Substitutions in a minibinder against 7,8-dihydroneopterin aldolase

The target, 7,8-dihydroneopterin aldolase: MFVLPPWNEPEPLRCLFVRNMLLDAYIGVFEHEQGVTQRIRVNVAFGVADDVTQGVGADDLERTVSYERVVLLIRELVAQGHVALVETLAERIAQGVLADRRVRITRVRVEKLDIFDDAESVGVEIERRNPAA

The starting minibinder, 80 residues long: SSADFEGLTAEELLERLEEEAESVLVLPDVVYVYFGYNVLIVYVNGKARVVELRDAENMSEEDLQYVRDAADALEERLNQ

Predicted complex (target, then binder):
């Protein structure tokens, strides 16, 4: 189960997520990985301050952080070229999500799906917090 | 327009963007400039691209063009 890490602060958070996003990416340091794509799987969860005093409010995209922007960010980062380390891609995604200062915390997992016949995946999972929070 | 950023060094450009954008994040291999939840500039691997929500109706064409010009300037200055 991929979920946000525990949040022990007094403010409640709304969790948004992109779950099991599959992409073809140029990624890896091995020679056989150069010049070809491989399948990766990306998971992102991110927490935004949830002001429950306003209830659900108006149905307005501008009120909330959009998971669509996170999907577009992931696509752009993968499209811009070869990434040597899964850690680098995970960090880029996390920091791009946190560029929106309403995001207080994020967890990012990047998995390579095609590396070993006897492992479903290998990869990295990181969590990052917005320091100005 | 491209004239908005003429003559600025990379450092001066980033300082201008820090004053105007909600955040500027400079990392070892990527730069993000976030103008608010509608628009993000991503500079990585020598290219700057604008990531925007499909439904950014409240941003004027002039403001969006300014963001595109800022992305072009960022790409030009950071690749030098």
């Amino acid at each position: 189960m991929f979920v946000l890490p525990p949040w022990n602060e007094p403010e409640p958070l709304r969790c948004l997520f992109v779950r099991n996003m599959l992409l073809d990416a140029y990624i890896g340091v091995f020679e056989h990985e150069q010049g070809v794509t491989q399948r990766i799987r990306v998971n992102v969860a991110f927490g935004v301050a949830d002001d429950v005093t306003q209830g659900v409010g108006a149905d307005d995209l501008e009120r909330t952080v959009s998971y669509e922007r996170v999907v577009l960010l992931i696509r752009e980062l993968v499209a811009q070229g070869h990434v040597a380390l899964v850690e680098t891609l995970a960090e880029r995604i996390a920091q791009g999500v946190l560029a929106d200062r309403r995001v207080r915390i994020t967890r990012v997992r990047v998995e390579k799906l095609d590396i070993f016949d006897d492992a479903e995946s290998v990869g990295v999972e990181i969590e990052r917090r917005n320091p100005a929070a | 327009s491209s004239a908005d950023f003429e003559g600025l060094t990379a450092e001066e450009l980033l300082e201008r963007l820090e004053e105007e954008a909600e955040s500027v994040l400079v990392l070892p291999d990527v730069v993000y400039v976030y103008f608010g939840y509608n628009v993000l500039i991503v500079y990585v691997n020598g290219k700057a691209r604008v990531v925007e929500l499909r439904d950014a109706e409240n941003m004027s064409e002039e403001d969006l063009q300014y963001v595109r010009d800022a992305a072009d300037a960022l790409e030009e200055r950071l690749n030098q």

The site is a mostly helical surface of the target, where Leu72, Leu73, Gly96 and Ala99 offer nonpolar contact amid the charged and polar Glu68, Arg69, Glu76, Gln80, Arg92 and Gln95. An adjoining loop adds Asp100 and Arg101. The binder lays four strands and their connecting loops across this surface. All the structures and outcomes here are computed, and none has been measured. Each variant is compared with its parent, the best design up to that point.

1. The first substitution is Val51Trp, in the binder's fourth strand, where the valine rests against the target's Leu72 and Glu76. In short, the prediction is far worse. The model cannot place the binder with confidence, so there are no new contacts to inspect. My guess is that an indole is too bulky for the space between strand and helix.

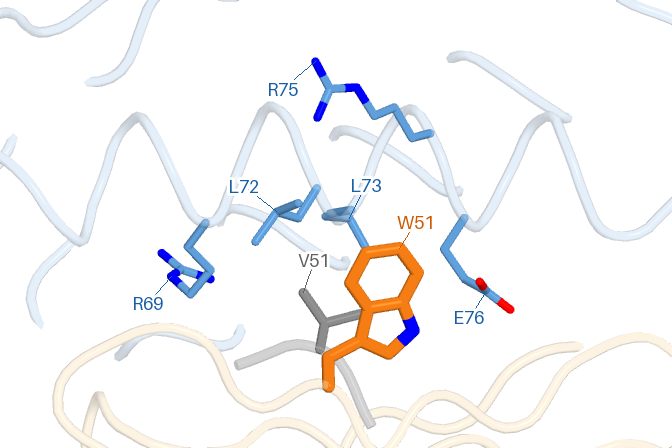
Val51Trp near the target's Leu72 and Glu76, with the old side chain in gray, the new one in orange and target residues in blue. In every panel, a dashed line is a polar contact in that particular model; the text goes by what most predictions agree on, which may be fewer bonds.

2. Asp29Val and Leu40Phe come together. The loop aspartate forms a salt bridge with the target's Arg92, while the leucine, in the third strand, grazes the target's Arg69, Leu73, Gly96 and Ala99. Predicted binding worsens sharply, and no reliable complex emerges. Losing the charge pair or crowding the interface with a ring could each be responsible.

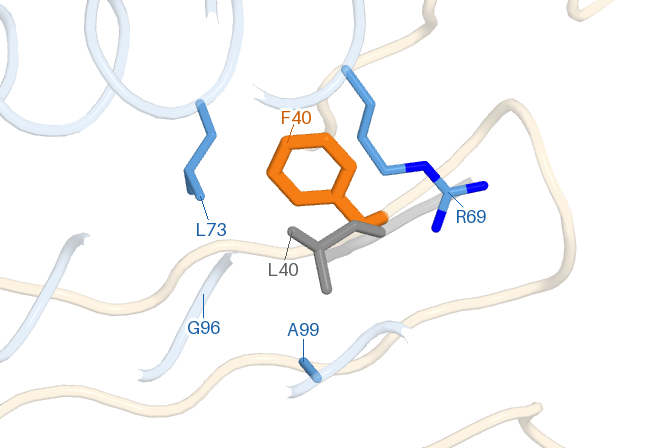
Leu40Phe among the target's Arg69, Leu73, Gly96 and Ala99.

3. Gly36Pro replaces a second-strand glycine that has no lasting contact with the target. Once it is made, the modelled interaction is undermined. Proline makes no lasting contact either, and the small shifts elsewhere do not explain the loss. It may distort the strand, since it restricts the backbone and lacks an amide hydrogen.

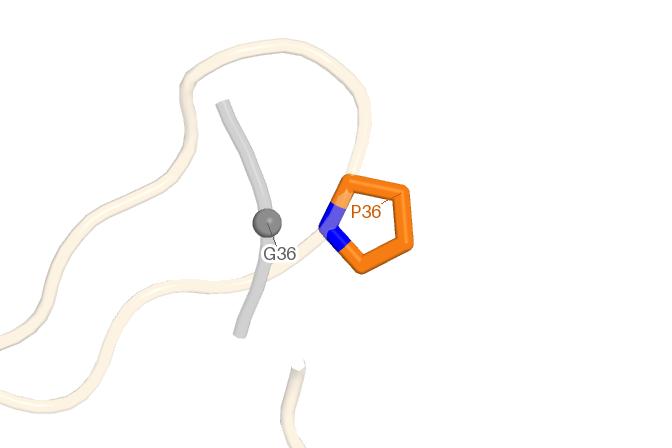
Gly36Pro, with no target residue near enough to be drawn.

4. Tyr34Lys is paired with Asn58Gly. The second-strand tyrosine lies against the target's Arg69, Ala99 and Asp100 and hydrogen-bonds to that aspartate; the asparagine, in the binder's second helix, just brushes the target's Glu62. The pair is a large loss for predicted binding, with no dependable docking. I suspect the missing ring and hydroxyl, though glycine could also loosen the helix.

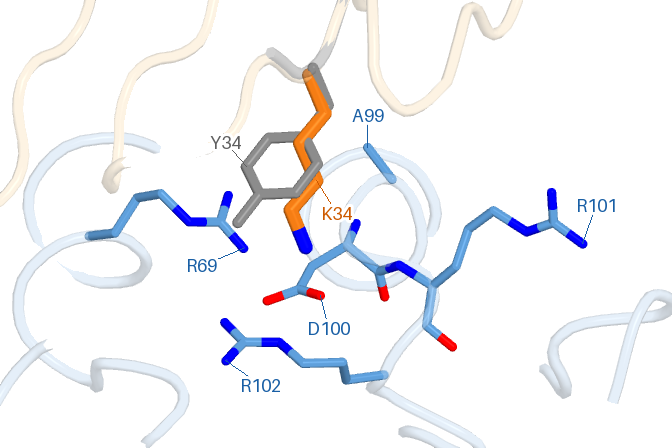
Tyr34Lys overlaid on the parent's pose, near the target's Arg69, Ala99 and Asp100.

5. Leu25Gly removes a first-strand side chain that sits on the target's Ala99. It leaves a much weaker binder in the prediction, one without a well-defined position on the target. Glycine gives up nonpolar contact and makes a strand more flexible, and either may matter here.

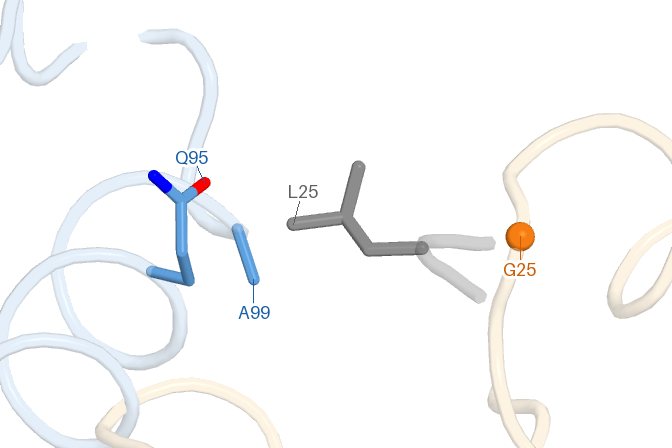
Leu25Gly overlaid on the parent's pose, beside the target's Gln95 and Ala99.

6. Further along that strand, Leu27His changes the residue leaning on the target's Gln95. If I had to sum up the prediction in a word, it would be worse. Histidine keeps that contact and reaches the target's Glu91. Elsewhere, the binder's Tyr34 loses its hydrogen bond to the target's Asp100, and the binder's Asn45 trades its bond to the target's Gln80 backbone for one to Arg92. A polar ring here may seat the sheet less well.

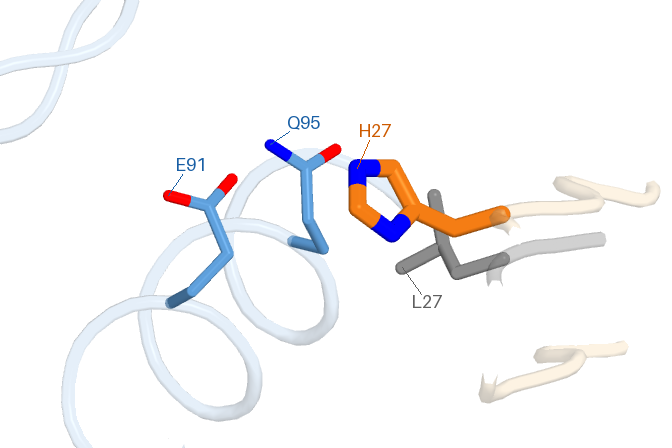
Leu27His beside the target's Glu91 and Gln95.

7. Leu53His alters a loop residue lying against the target's Glu68. Predicted binding improves, and this variant becomes the parent. Histidine hydrogen-bonds to that glutamate and contacts both it and the target's Arg69. This charged patch probably suits a polar side chain better than a greasy leucine.

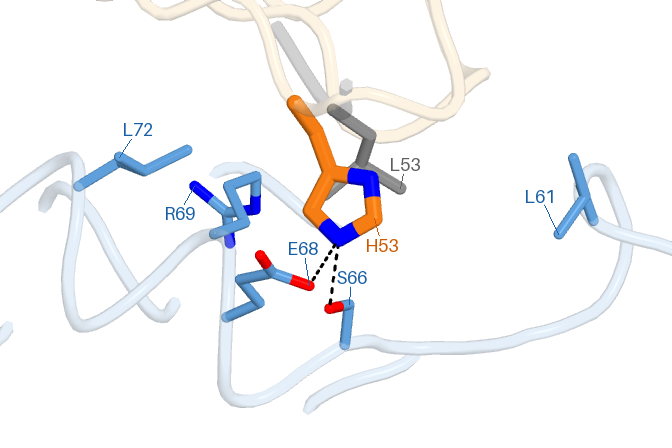
Leu53His near the target's Ser66, Glu68 and Arg69.

8. Next are Leu25Gln and Val44Glu. In this parent the leucine lightly touches the target's Gln95, and the third-strand valine nestles against the target's Gln80 and Arg92. With both made, the computed interaction is badly undermined, and the binder's placement becomes uncertain. Both put polar groups where nonpolar ones faced the target, which may be costly to bury, but I cannot divide the blame.

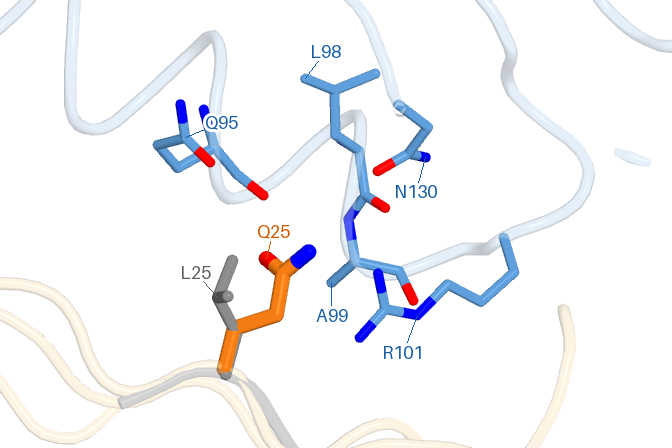
Leu25Gln overlaid on the parent's pose, near the target's Gln95, Leu98 and Ala99.

9. Leu27Gln comes with Asn38Tyr. The leucine contacts the target's Gln95, and the loop asparagine the target's Arg69. Together they are a loss for predicted binding. Glutamine retains the leucine's contact, but the new tyrosine only skims the target's Leu61, Glu62 and Arg69, while the binder's Tyr37 settles against the target's Thr64 and Ser66. Either a less hydrophobic position 27 or a rearranged loop could account for it.

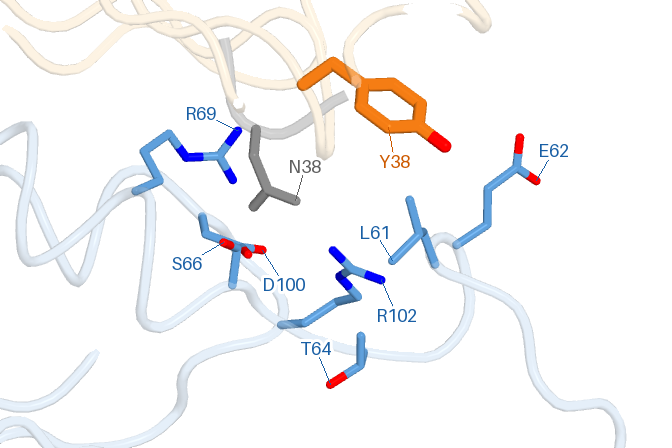
Asn38Tyr near the target's Leu61, Glu62 and Arg69.

10. Ser23Gln lengthens a first-strand residue that touches the target's Arg101 and hydrogen-bonds to its Ala99 backbone. The result is predicted to be a stronger binder, and it becomes the parent, with His53 retained. Glutamine keeps the serine's contacts and adds hydrogen bonds to the target's Arg101 and Leu98 backbone. The amide's longer reach seems to outweigh losses elsewhere: the binder's His53 no longer bonds to the target's Glu68, and the binder's Asp55 leaves the target's Leu61.

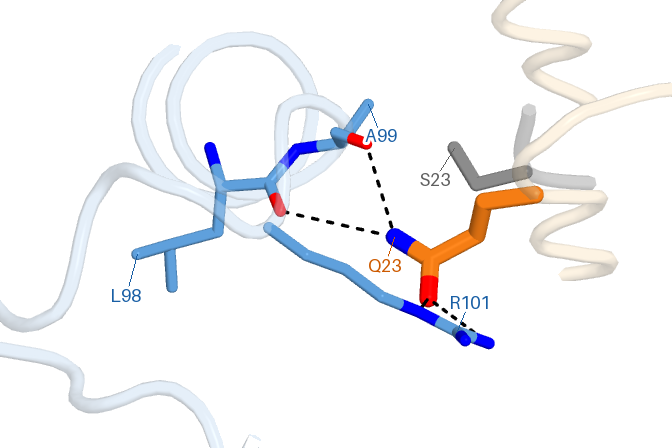
Ser23Gln beside the target's Leu98, Ala99 and Arg101.

11. Asn38Asp puts a charge on a residue that now hydrogen-bonds to the target's Thr64 backbone and rests on its Arg69. In a word, the prediction is worse. Aspartate forms a salt bridge with that arginine, but gives up the backbone bond and sits near the target's Asp100. The binder's Gln23 also loses its bond to the target's Ala99 backbone. In this parent, the repulsion and lost bonds appear to cost more than the salt bridge earns.

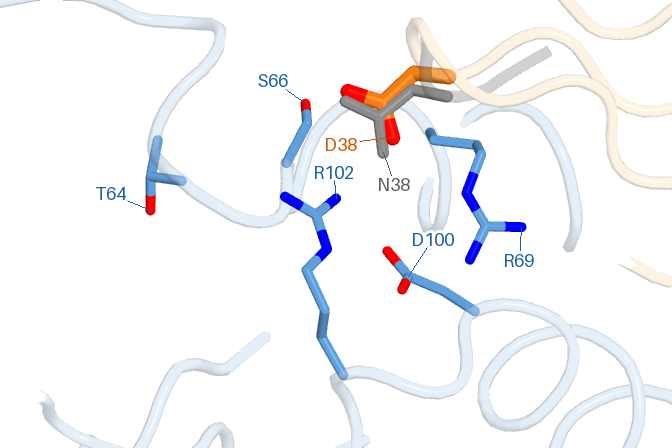
Asn38Asp among the target's Thr64, Ser66, Arg69 and Asp100.

12. Leu27Phe and Tyr32Phe are made together. The leucine touches the target's Gln95; the second-strand tyrosine covers the target's Leu73, Gln95 and Gly96 and hydrogen-bonds to its Arg92 backbone. Modelled binding worsens. Phe27 keeps the leucine's contact, while Phe32 lies on the target's Arg92, Gln95 and Gly96, without the hydrogen bond or the Leu73 contact. New contacts from the binder's Val30 and Val42 do not compensate. The missing hydroxyl is a plausible cause, though extra bulk at position 27 may contribute.

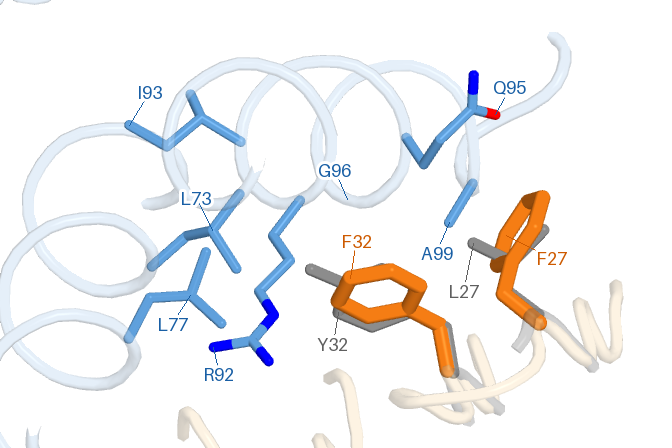
Tyr32Phe and Leu27Phe near the target's Leu73, Arg92, Gln95 and Gly96.

13. Lys47Tyr, in the fourth strand, accompanies Asp55Ser, in the second helix. The old residues make only glancing contact with the target's Gln80 and Thr64, respectively. Once both are replaced, the predicted interaction is severely undermined, and no convincing complex forms. Such light contacts do not explain so large a loss; the binder's own fold may be affected.

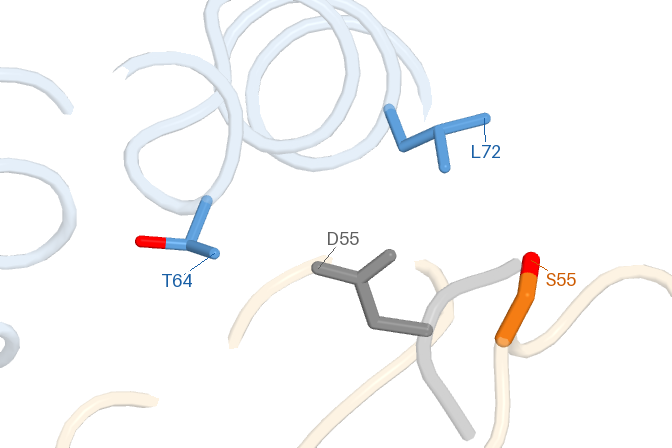
Asp55Ser overlaid on the parent's pose, with the target's Thr64 and Leu72.

14. His53Ser shortens a residue that now hydrogen-bonds to the target's Ser66 and lies against its Ser66, Glu68 and Arg69. The substitution is about neutral for predicted binding, and the parent keeps histidine. Serine contacts only the target's Glu68. That suggests the earlier gain here owed more to removing leucine than to histidine's particular bonds.

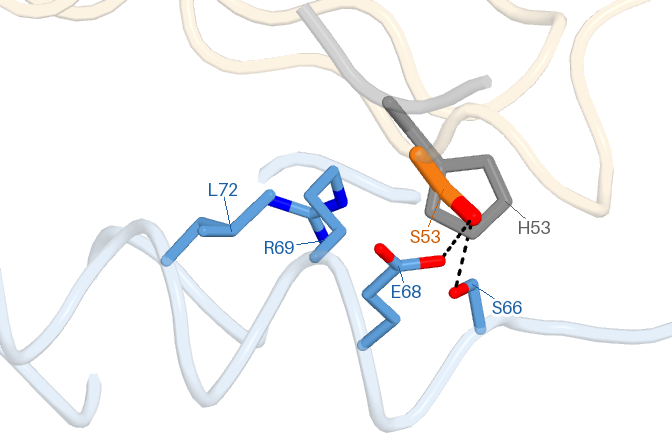
His53Ser near the target's Ser66, Glu68 and Arg69.

15. Tyr34Arg replaces the ring that sits on the target's Ala99 and Asp100 and hydrogen-bonds to the latter. This leaves a far weaker binder in the model, with no trustworthy bound arrangement. Arginine could in principle pair with the aspartate, but the target's Arg69, Arg101 and Arg102 are nearby. As with lysine earlier, a flexible cation seems a poor substitute for the ring.

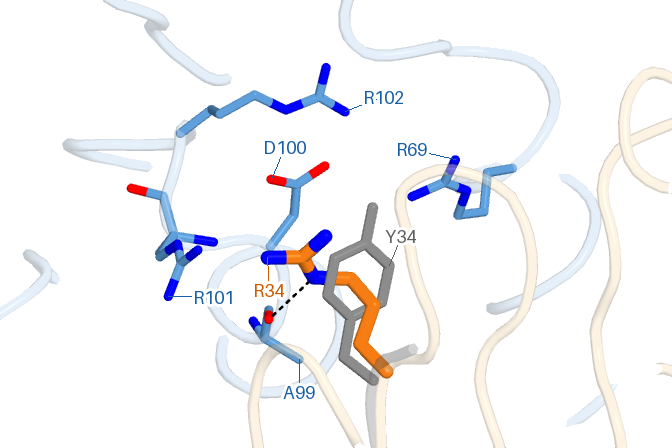
Tyr34Arg among the target's Arg69, Ala99, Asp100 and Arg102.

16. Asn38Asp returns alongside His53Gly. The asparagine hydrogen-bonds to the target's Thr64 backbone and the histidine to its Ser66, and both touch its Arg69. My one word for this prediction is better, and both substitutions pass into the parent. Asp38 again pairs with the target's Arg69 and remains near its Asp100, but now also hydrogen-bonds to its Ser66, while Gly53 hardly reaches the surface. Since aspartate alone was a loss, removing histidine may free that serine for it. Glycine is not tested alone, so its own share is unknown.

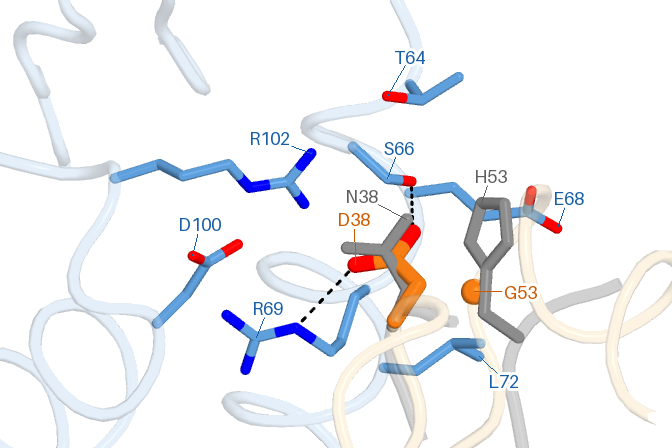
Asn38Asp and His53Gly near the target's Ser66, Glu68, Arg69 and Asp100.

17. Tyr34Phe removes just the hydroxyl from the tyrosine that contacts the target's Ala99 and bonds to its Asp100. Predicted binding worsens, so tyrosine stays. Phenylalanine lies against the target's Arg69 and Ala99 but no longer engages the aspartate. The loss is milder than with arginine, which suggests that ring and hydroxyl both contribute.

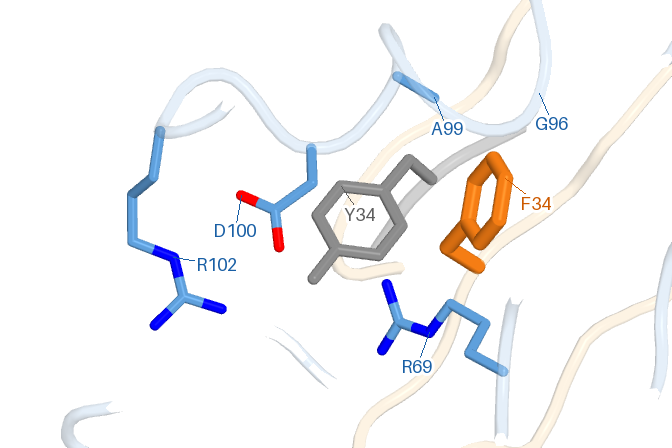
Tyr34Phe beside the target's Arg69, Ala99 and Asp100.

The best design is variant 16, which differs from the start by Ser23Gln, Asn38Asp and Leu53Gly. It is predicted to bind far better than the starting design, and its interface is modelled with confidence.

Its sequence: SSADFEGLTAEELLERLEEEAEQVLVLPDVVYVYFGYDVLIVYVNGKARVVEGRDAENMSEEDLQYVRDAADALEERLNQ

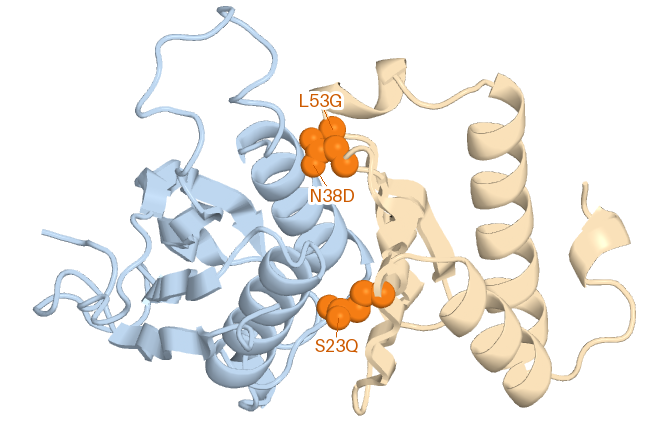
The whole final complex, with the target in pale blue, the binder in pale orange and side chains that differ from the start as orange spheres.

Against this target, the predictions favor a sheet with tyrosines at binder positions 32 and 34. Their rings cover the target's Leu73, Gly96 and Ala99, and their hydroxyls reach its Arg92 backbone and Asp100; the evidence is cleanest for position 34. Around them, the favored design keeps aliphatic side chains at Leu25, Leu27, Leu40, Val44 and Val51, although positions 40 and 44 were changed only in pairs. It also retains the binder's Asp29 against the target's Arg92, and the binder's untested Asn45 and Arg49 against the target's Gln80 and Glu76.

The predicted gains lie at the polar edges. They favor glutamine at binder position 23 to reach the target's Arg101 and nearby backbone, and a small or polar residue in place of leucine at binder position 53. Aspartate at binder position 38, facing the target's Ser66 and Arg69, is favored with glycine at 53 but not with histidine. In the binder's strands, the predictions argue against tryptophan at 51, glycine at 25, histidine at 27, proline at 36 and a positive charge at 34.